# Shaping a minibinder against a bacterial CdiA-CT domain

A tryptophan, its broad indole ring presented on a helix, was the most distinctive residue of the site studied here. It belonged to a CdiA-CT RNase A domain-containing protein from a bacterium of the Terrabacteria group, the target of an 84-residue minibinder. All structures and effects described here were computed from models of the interface, and none was measured.

Target sequence (possibly a single domain of the protein): MLEGIERPAPRPGGLPVADLGVYERHGGHTLRRHVDTKPGDELRRILREGVAAAGRFLNRATAQRCVEEAITAHSPDVRTWLAGPESGVPFVFVQDMREVIGRSLTWDNVTHGLVMPRPVTAVRVVLRKRSELPGGYTVVTAYPTQRPRRSTR

Starting binder: SLNDRLRDYFRRYHRSSDKAAVAREFKAFLKDERKYLKRALRNGSISPAEFRRKMRLLAFAERLFEQVAAEGDDDDDSGDDDDQ

A model of the two together, with the target as the first chain:
């Protein structure tokens, strides 16, 4: 029996989140860079492309779930951003999933002799406005990350 | 930082249409940085521990760059570099 806990009002119109393949077809690269990769690709990307970090989800289902849950958890901020002026600056946020969702390797790791990707629990999500898609945004990329980013100004 | 500057050379090399020019700049940077570090050690501006750490970083980065240059000579990589 519920002991009188009042059910909170549902949020009006939760943000729709498409299958990641939709975003990939619209120029995103979550799947090709962070799911459909081979072991060792993280180190190769860091060395060959000079990226600051390279991450890989456990699998596609995990990537899909992480993106859905992270966008849901940040929906008020995403809606505020969507309603704001077009600036060309992507909207970026980090969500701690509180379980291992993938692995991440950083340039800093490699220069300190750590060449094996480390298990991580946080996902970083990068959005751009795209009025033709459900929700008005696309997912440019999402990936497991070692460091939360400071909040967007 | 020195670490960020080193990473920037790898990124520039990857993106450059003139990779030989970037490689020459990197070699010159390493030479100048080693010279600077030796002067800083002599005049006490850095500790011997910091000197050794940075010299090891430069040597490591040099080996990595040589590996990248040798392996990538035949690769035509047009990869996106905006974020991960």
């Amino acid at each position: 029996m519920l002991e009188g806990i009042e059910r909170p009002a549902p949020r009006p119109g939760g943000l729709p989140v498409a299958d990641l393949g939709v975003y990939e077809r619209h120029g995103g690269h979550t799947l090709r860079r962070h799911v459909d990769t081979k072991p060792g690709d993280e180190l190769r990307r860091i060395l060959r492309e000079g990226v600051a970090a390279a991450g890989r989800f456990l699998n596609r289902a995990t990537a899909q779930r992480c993106v859905e849950e992270a966008i849901t958890a940040h929906s008020p901020d995403v809606r505020t951003w969507l309603a704001g002026p077009e600036s060309g600056v992507p909207f970026v946020f980090v969500q701690d999933m509180r379980e291992v969702i993938g692995r991440s390797l950083t340039w800093d790791n490699v220069t300190h002799g750590l060449v094996m990707p480390r298990p991580v629990t946080a996902v970083r999500v990068v959005l751009r406005k795209r009025s033709e898609l459900p929700g008005g945004y696309t997912v440019v990329t999402a990936y497991p990350t070692q460091r939360p980013r400071r909040s967007t100004r | 930082s020195l670490n960020d500057r080193l990473r920037d050379y790898f990124r520039r090399y990857h993106r450059s249409s003139d990779k030989a020019a970037v490689a020459r700049e990197f070699k010159a940077f390493l030479k100048d940085e080693r010279k600077y570090l030796k002067r800083a050690l002599r005049n006490g501006s850095i500790s011997p521990a910091e000197f050794r750490r940075k010299m090891r970083l430069l040597a490591f980065a040099e080996r990595l760059f040589e590996q990248v240059a040798a392996e990538g000579d035949d690769d035509d990589d047009s990869g996106d570099d905006d974020d991960q």

The binder's first and third helices faced that tryptophan, target W107, and a nearby stretch running from target L47 to A52. An aspartate-rich tail trailed toward the target's strands. Each round made one or two swaps in the binder and compared the result with the current lead, initially the starting design.

## The two helices and the tail

In round 1, the L57R+D83L mutant was predicted to bind far less avidly than the current lead. Binder L57 had rested against target T111, while binder D83 only grazed target V126, V140 and T141. The mutant yielded no reliable pose. Putting a charge into a nonpolar contact may have been costly, but the two swaps could not be separated.

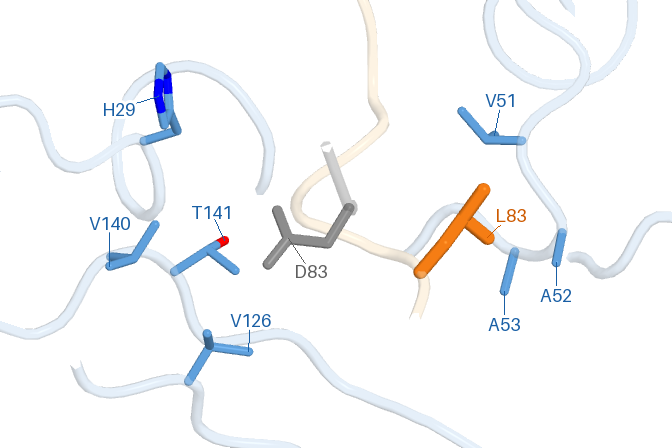
The D83L swap near target V126, V140 and T141, with the old side chain in gray, the new one in orange and target residues in blue. Only one of the repeated predictions is pictured each time, with dashes for its possible hydrogen bonds; the discussion ignores those that don't recur across predictions.

For H14K, in round 2, the computed verdict was a large loss. The histidine had lain against target R48 and E49 and hydrogen-bonded to the R48 backbone. Lysine might seem a natural partner for a glutamate, yet the complex could no longer be modelled with confidence, leaving the cause uncertain.

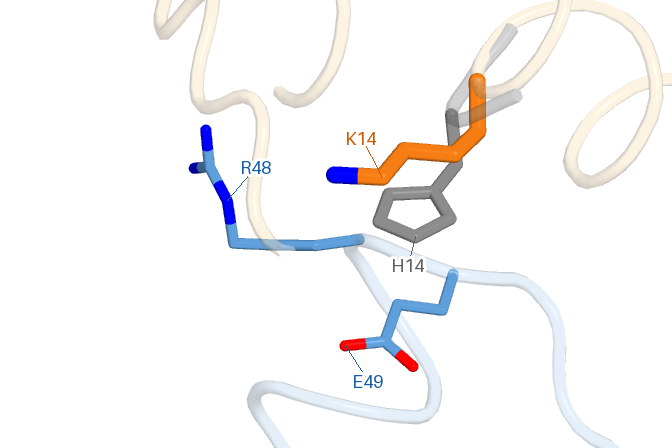
The H14K swap beside target R48 and E49.

Round 3 tried Q84P, which left predicted affinity about as it was. The terminal glutamine had packed against target Y143, whereas proline merely brushed target R124. The glutamine's contact evidently contributed little.

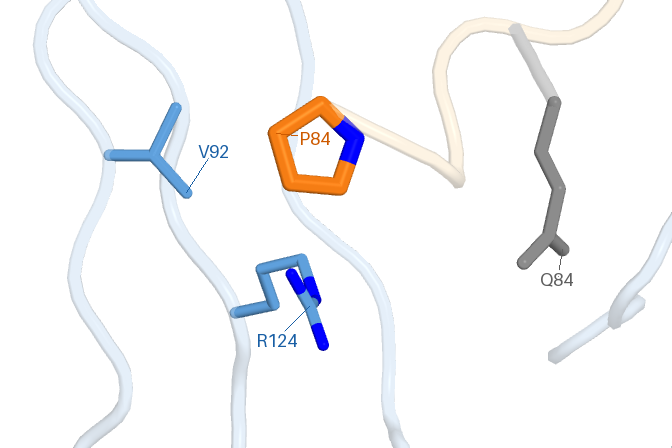
The Q84P swap near target V92 and R124, with the old binder laid onto the new pose.

The L6F+R7E mutant of round 4 was expected to bind far more weakly. Binder L6 had scarcely reached target W107, but R7 had packed against target G50, A52 and W107 and hydrogen-bonded to the G50 backbone. No dependable pose emerged. Glutamate cannot donate that bond, a plausible cause, although the added phenylalanine may also have mattered.

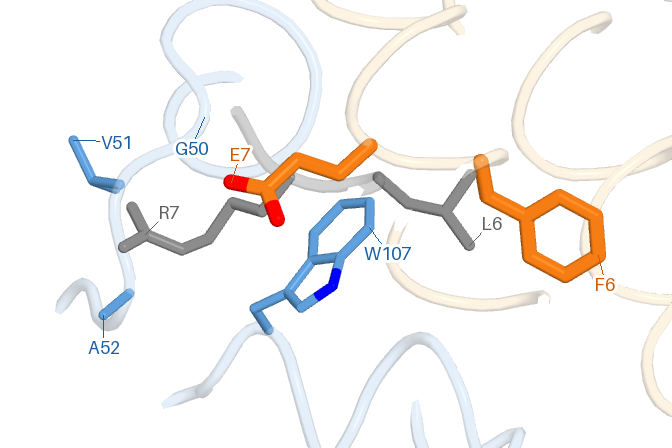
The L6F+R7E swaps near target G50, A52 and W107.

Round 5 brought A61M+Q84L and a predicted gain, making this design the current lead. Binder A61 had made no lasting contact, but the longer, flexible methionine reached target W107, whose ring suits a nonpolar partner. Leucine at 84 left target Y143 to pack against V126 and form a backbone hydrogen bond with R124. Binder G72 and S78 also gained backbone hydrogen bonds, to target R48 and R33 respectively. This round alone could not apportion the credit.

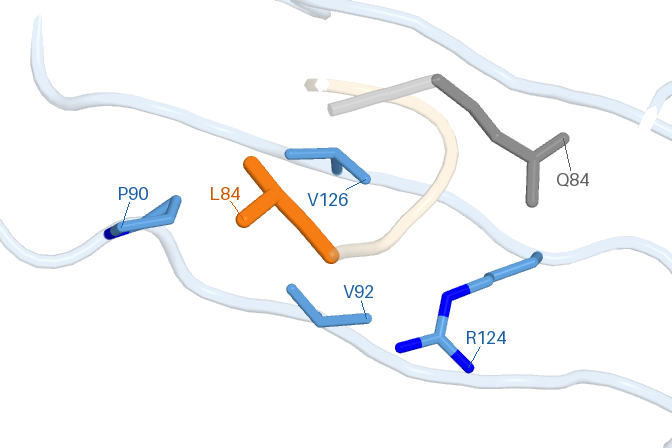
The Q84L swap near target R124 and V126, with the old binder laid onto the new pose.

In round 6, D81E+L84V made no real difference to predicted affinity. Glutamate at 81, like the aspartate before it, only skimmed the target around Y143. Valine gave up the leucine's hold on target R124 and V126, and binder D76 drew near the like-charged target E49. The tail's contacts seemed easily traded.

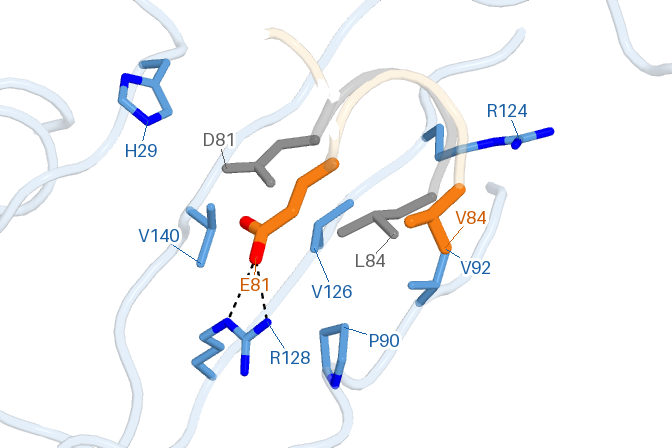
The D81E+L84V swaps, with target residues including H29, R124 and V126.

## The tryptophan patch and its surroundings

Round 7's N3K+E71Y mutant was predicted to bind far less tightly. Binder N3 had hydrogen-bonded to target W107, D108 and T111. Lysine kept the backbone bond to W107 and the packing on T111, but exchanged the other bonds for a salt bridge with target D108 and a hydrogen bond to H112. Tyrosine at 71 leaned on target R48, which the glutamate had hardly reached, and binder S78 lost its bond to target R33. The new contacts looked attractive but apparently did not compensate, and neither swap could be blamed alone.

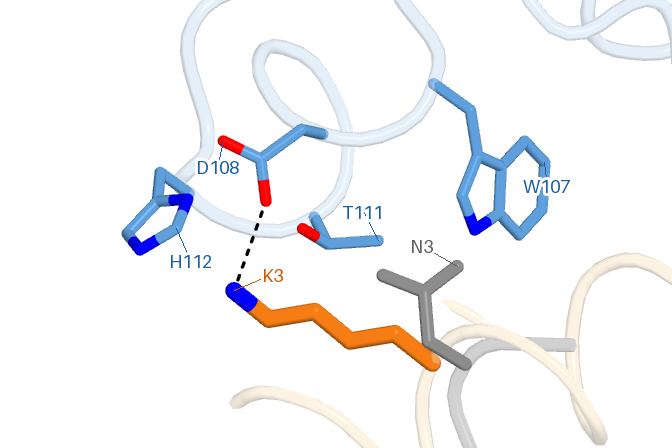
The N3K swap among target W107, D108, T111 and H112.

The computed result for L84A in round 8 was essentially no change. Alanine kept none of the leucine's contacts with target R124 and V126. Since these were dispensable, M61 became the likelier source of the gain in round 5.

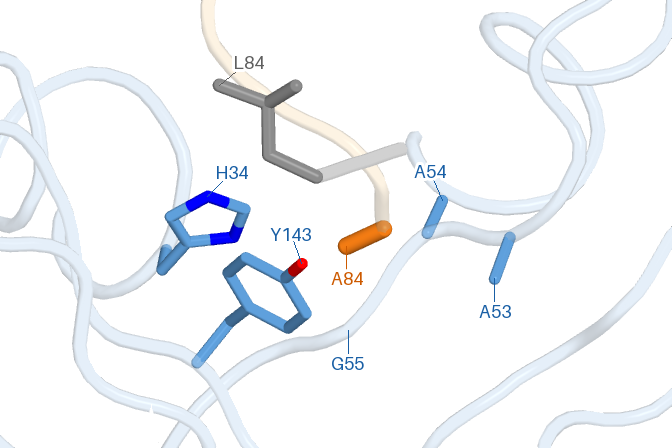
The L84A swap near target H34, A53 and Y143, with the old binder laid onto the new pose.

R7M, in round 9, sharply weakened predicted affinity. Methionine still packed against target G50 and W107, but lost the contact with A52 and the hydrogen bond to the G50 backbone. Binder N3 also lost a hydrogen bond to W107. A long nonpolar chain thus seemed to reproduce only part of arginine's role.

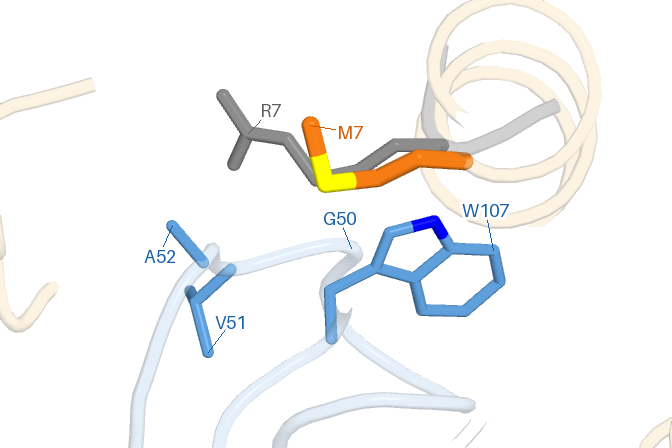
The R7M swap beside target G50, A52 and W107.

In round 10, the R7A mutant was expected to bind far more weakly, and it gave no trustworthy pose. A methyl group could supply neither arginine's reach across target G50, A52 and W107 nor its hydrogen bond, which probably explained the result.

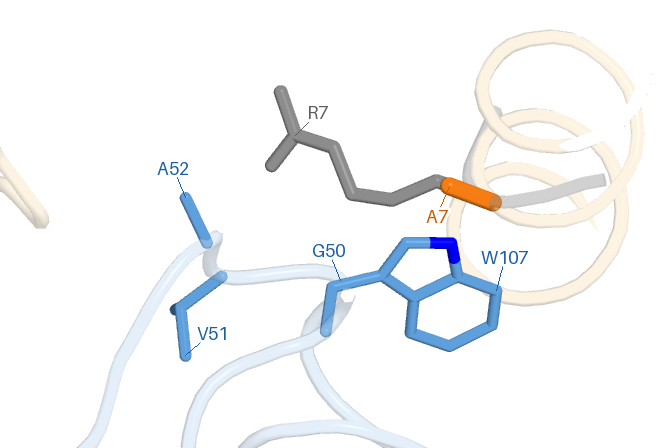
The R7A swap facing target G50, A52 and W107.

For round 11, L64D+D73E, the prediction was a large loss. Aspartate at 64 still met target L47, but placed a carboxylate against a hydrocarbon side chain, with nothing to repay the loss of its surrounding water. Position 73 remained at the fringe of target R48, and binder H14 lost its bond to the R48 backbone. L64D was the more plausible cause, though it was not tested alone.

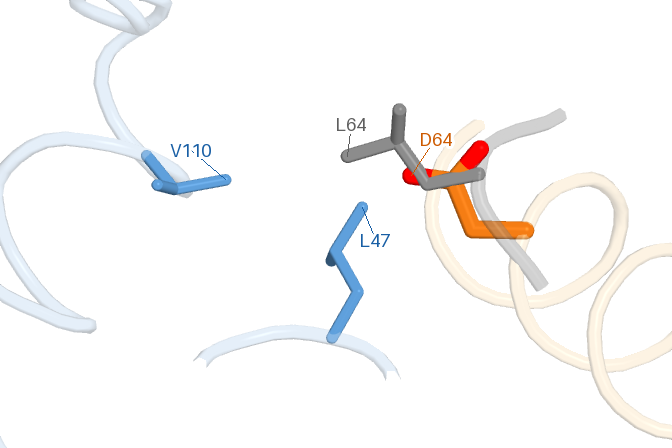
The L64D swap near target L47 and V110.

Round 12 combined H14K+L84P and left predicted affinity roughly unchanged. Lysine preserved the packing against target R48 and E49 without the backbone hydrogen bond, while proline left target R124 and V126 and just touched Y143. H14K had fared far worse in round 2, on the starting design. Perhaps M61 now steadied the interface, but the contacts did not settle the discrepancy.

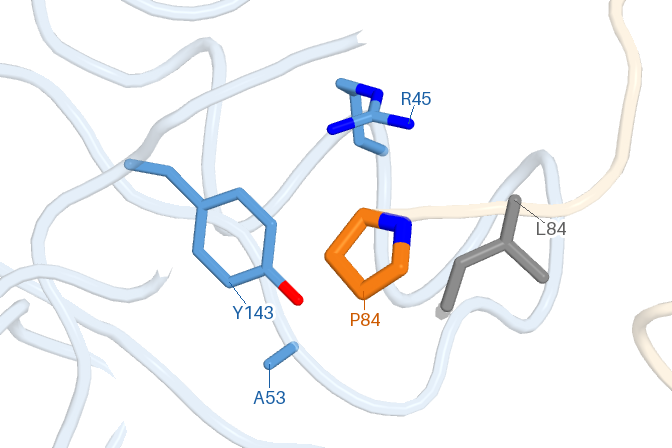
The L84P swap near target R45, A53 and Y143, with the old binder laid onto the new pose.

The N3R mutant of round 13 was predicted to bind less avidly. Arginine kept the backbone bond to target W107 and the contacts with T111, and reached H112, but lost the asparagine's other bonds to W107 and D108. In the tail, binder D82 gained a salt bridge with target R33, and D83 a backbone bond to target Y143, without offsetting the loss. Taken with round 7, this suggested that a compact polar residue fitted position 3 better than a long cation.

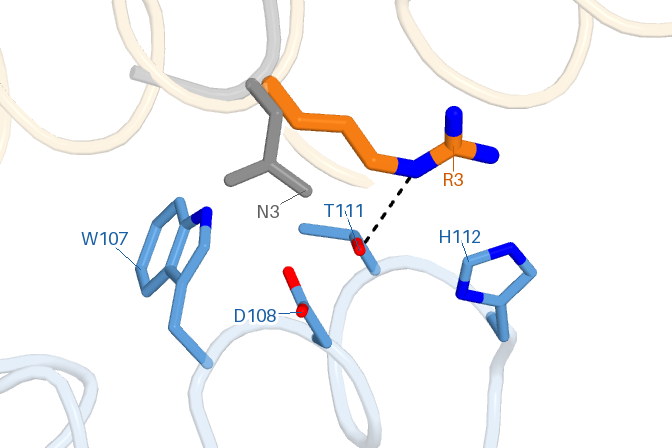
The N3R swap among target W107, D108, T111 and H112.

In round 14, R7H+F60Y registered as a computed loss. Histidine, like methionine, packed against target G50 and W107 but missed A52 and the G50 backbone bond. Tyrosine at 60 retained the phenylalanine's contact with target G113 but not with V110. Binder N3 and S78 also lost bonds to target W107 and R33, respectively. Either swap could have contributed.

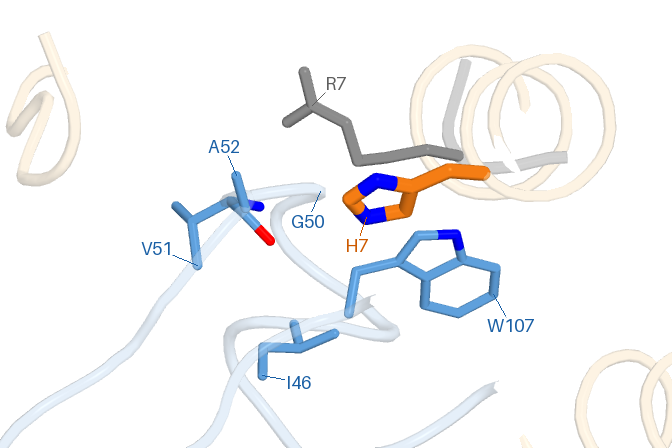
The R7H swap near target G50, A52 and W107.

## The L47–G50 stretch and the outer surfaces

H14R, in round 15, lowered predicted affinity. Arginine lay against target R48 and E49 without histidine's bond to the R48 backbone, and binder D77 lost a salt bridge with target R32. Lysine had lacked the same backbone bond in round 12 at no evident cost, so that bond alone could not explain the result.

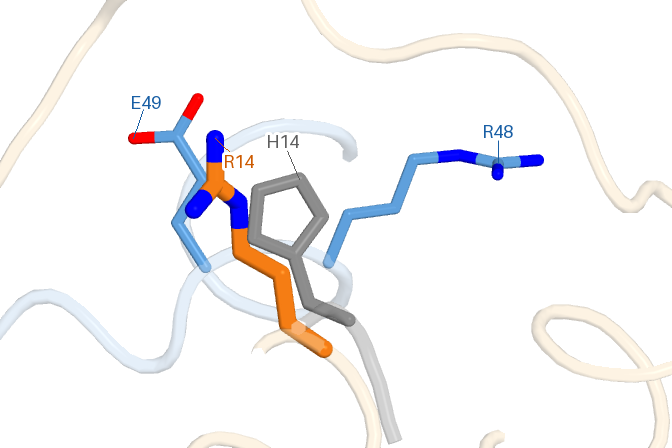
The H14R swap beside target R48 and E49.

Round 16's F10W mutant was expected to bind less tightly. Tryptophan maintained the phenylalanine's packing against target L47 and W107 and added a hydrogen bond to the L47 backbone. Binder D74 also met target R48, while G72 lost its backbone bond to that residue. The larger ring may have disturbed an already snug fit, though the contacts offered no clear explanation.

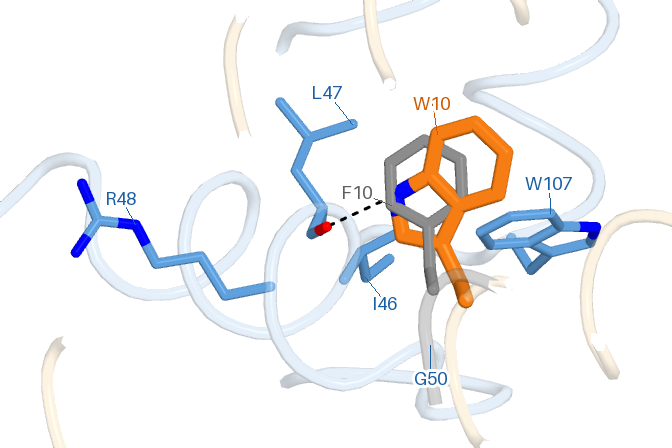
The F10W swap near target L47 and W107.

The prediction for L57I+V68G in round 17 was a loss. Isoleucine only grazed target T111, which binder M61 now contacted, and glycine abandoned the valine's packing against target L47 and R48. Binder G72 again lost its bond to R48. Both swaps thinned the packing of the third helix, and glycine may also have loosened the helix itself.

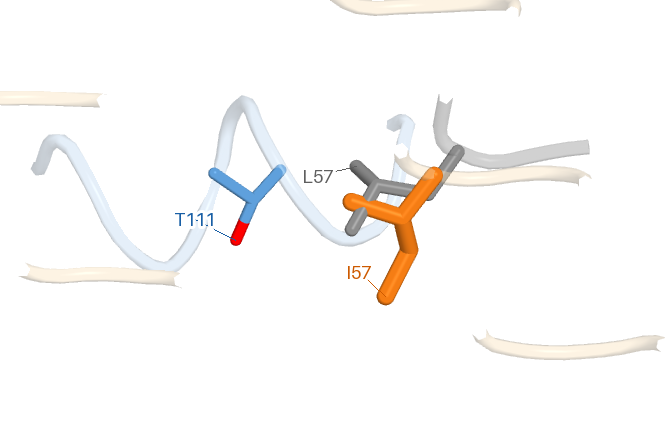
The L57I swap beside target T111.

Round 18 tested R7E alone, and predicted affinity fell steeply. No credible pose remained to replace arginine's contacts with target G50, A52 and W107. Glutamate is shorter, cannot donate a hydrogen bond to a backbone carbonyl, and might be repelled by nearby target E49. This swap could therefore have accounted for round 4 by itself.

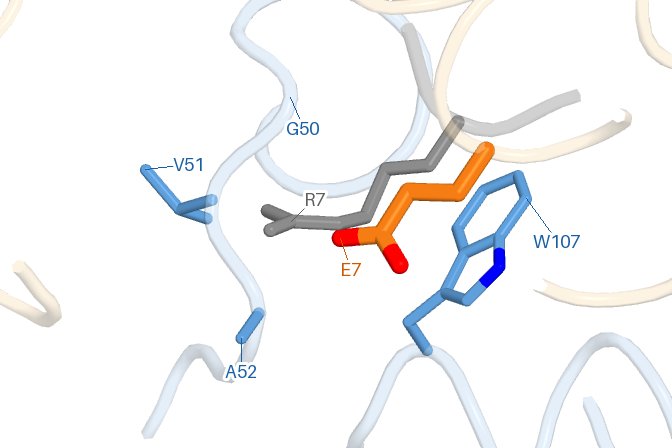
The R7E swap near target G50, A52 and W107.

In round 19, the D83F mutant was predicted to bind more avidly and became the current lead. The aspartate had only brushed target A52. In a shifted pose, phenylalanine packed against target P90, V126, R128 and V140, with backbone hydrogen bonds to target H29 and R33. Binder L84 settled against target V51 and A53 and gained a backbone bond to H34, while binder S78 released target R33. An aromatic ring plausibly suited this largely nonpolar patch better than a carboxylate, giving the tail an anchor.

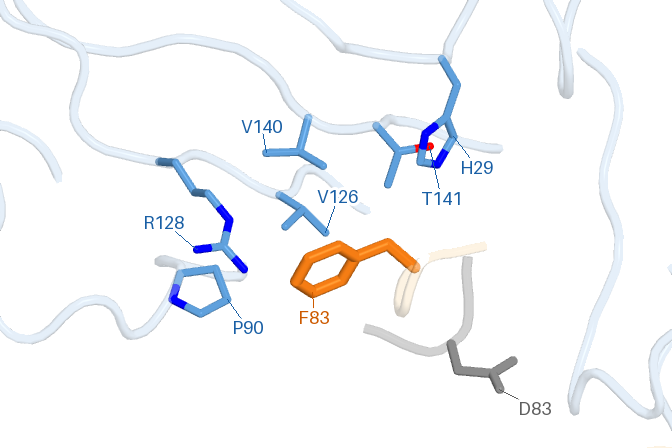
The D83F swap near target H29, P90, V126, R128 and V140, with the old binder laid onto the new pose.

## The whole interface

The best design carried A61M+D83F+Q84L. Its interface was modelled with confidence, and it was predicted to bind far better than the starting design.

Final binder: SLNDRLRDYFRRYHRSSDKAAVAREFKAFLKDERKYLKRALRNGSISPAEFRRKMRLLAFMERLFEQVAAEGDDDDDSGDDDFL

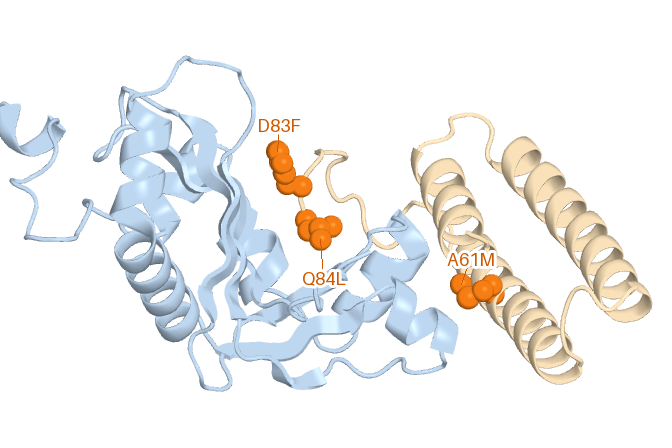
The final complex, with the target in pale blue, the binder in pale orange and the side chains that differ from the start as orange spheres.

The predictions favored a binder that surrounded target W107 and gripped the L47–A52 stretch. Arginine at binder position 7 was the clearest requirement, combining long-reaching packing with a hydrogen bond to the target G50 backbone. Position 3 favored compact, polar asparagine, position 10 phenylalanine over tryptophan, and position 61 apparently methionine. Histidine was the safest choice at 14, where lysine gave mixed results. Nonpolar L57, F60, L64 and V68 covered target T111, V110 and L47, although the evidence for each came from paired swaps.

In the tail, the models favored phenylalanine at 83 against the patch formed by target P90, V126 and V140. Position 84 tolerated several side chains, but was not varied once F83 was in place. The changes to avoid were replacing R7, putting long cations at 3, and, more tentatively, charging or trimming the nonpolar face of the third helix. An added salt bridge or hydrogen bond was no guarantee of better predicted binding.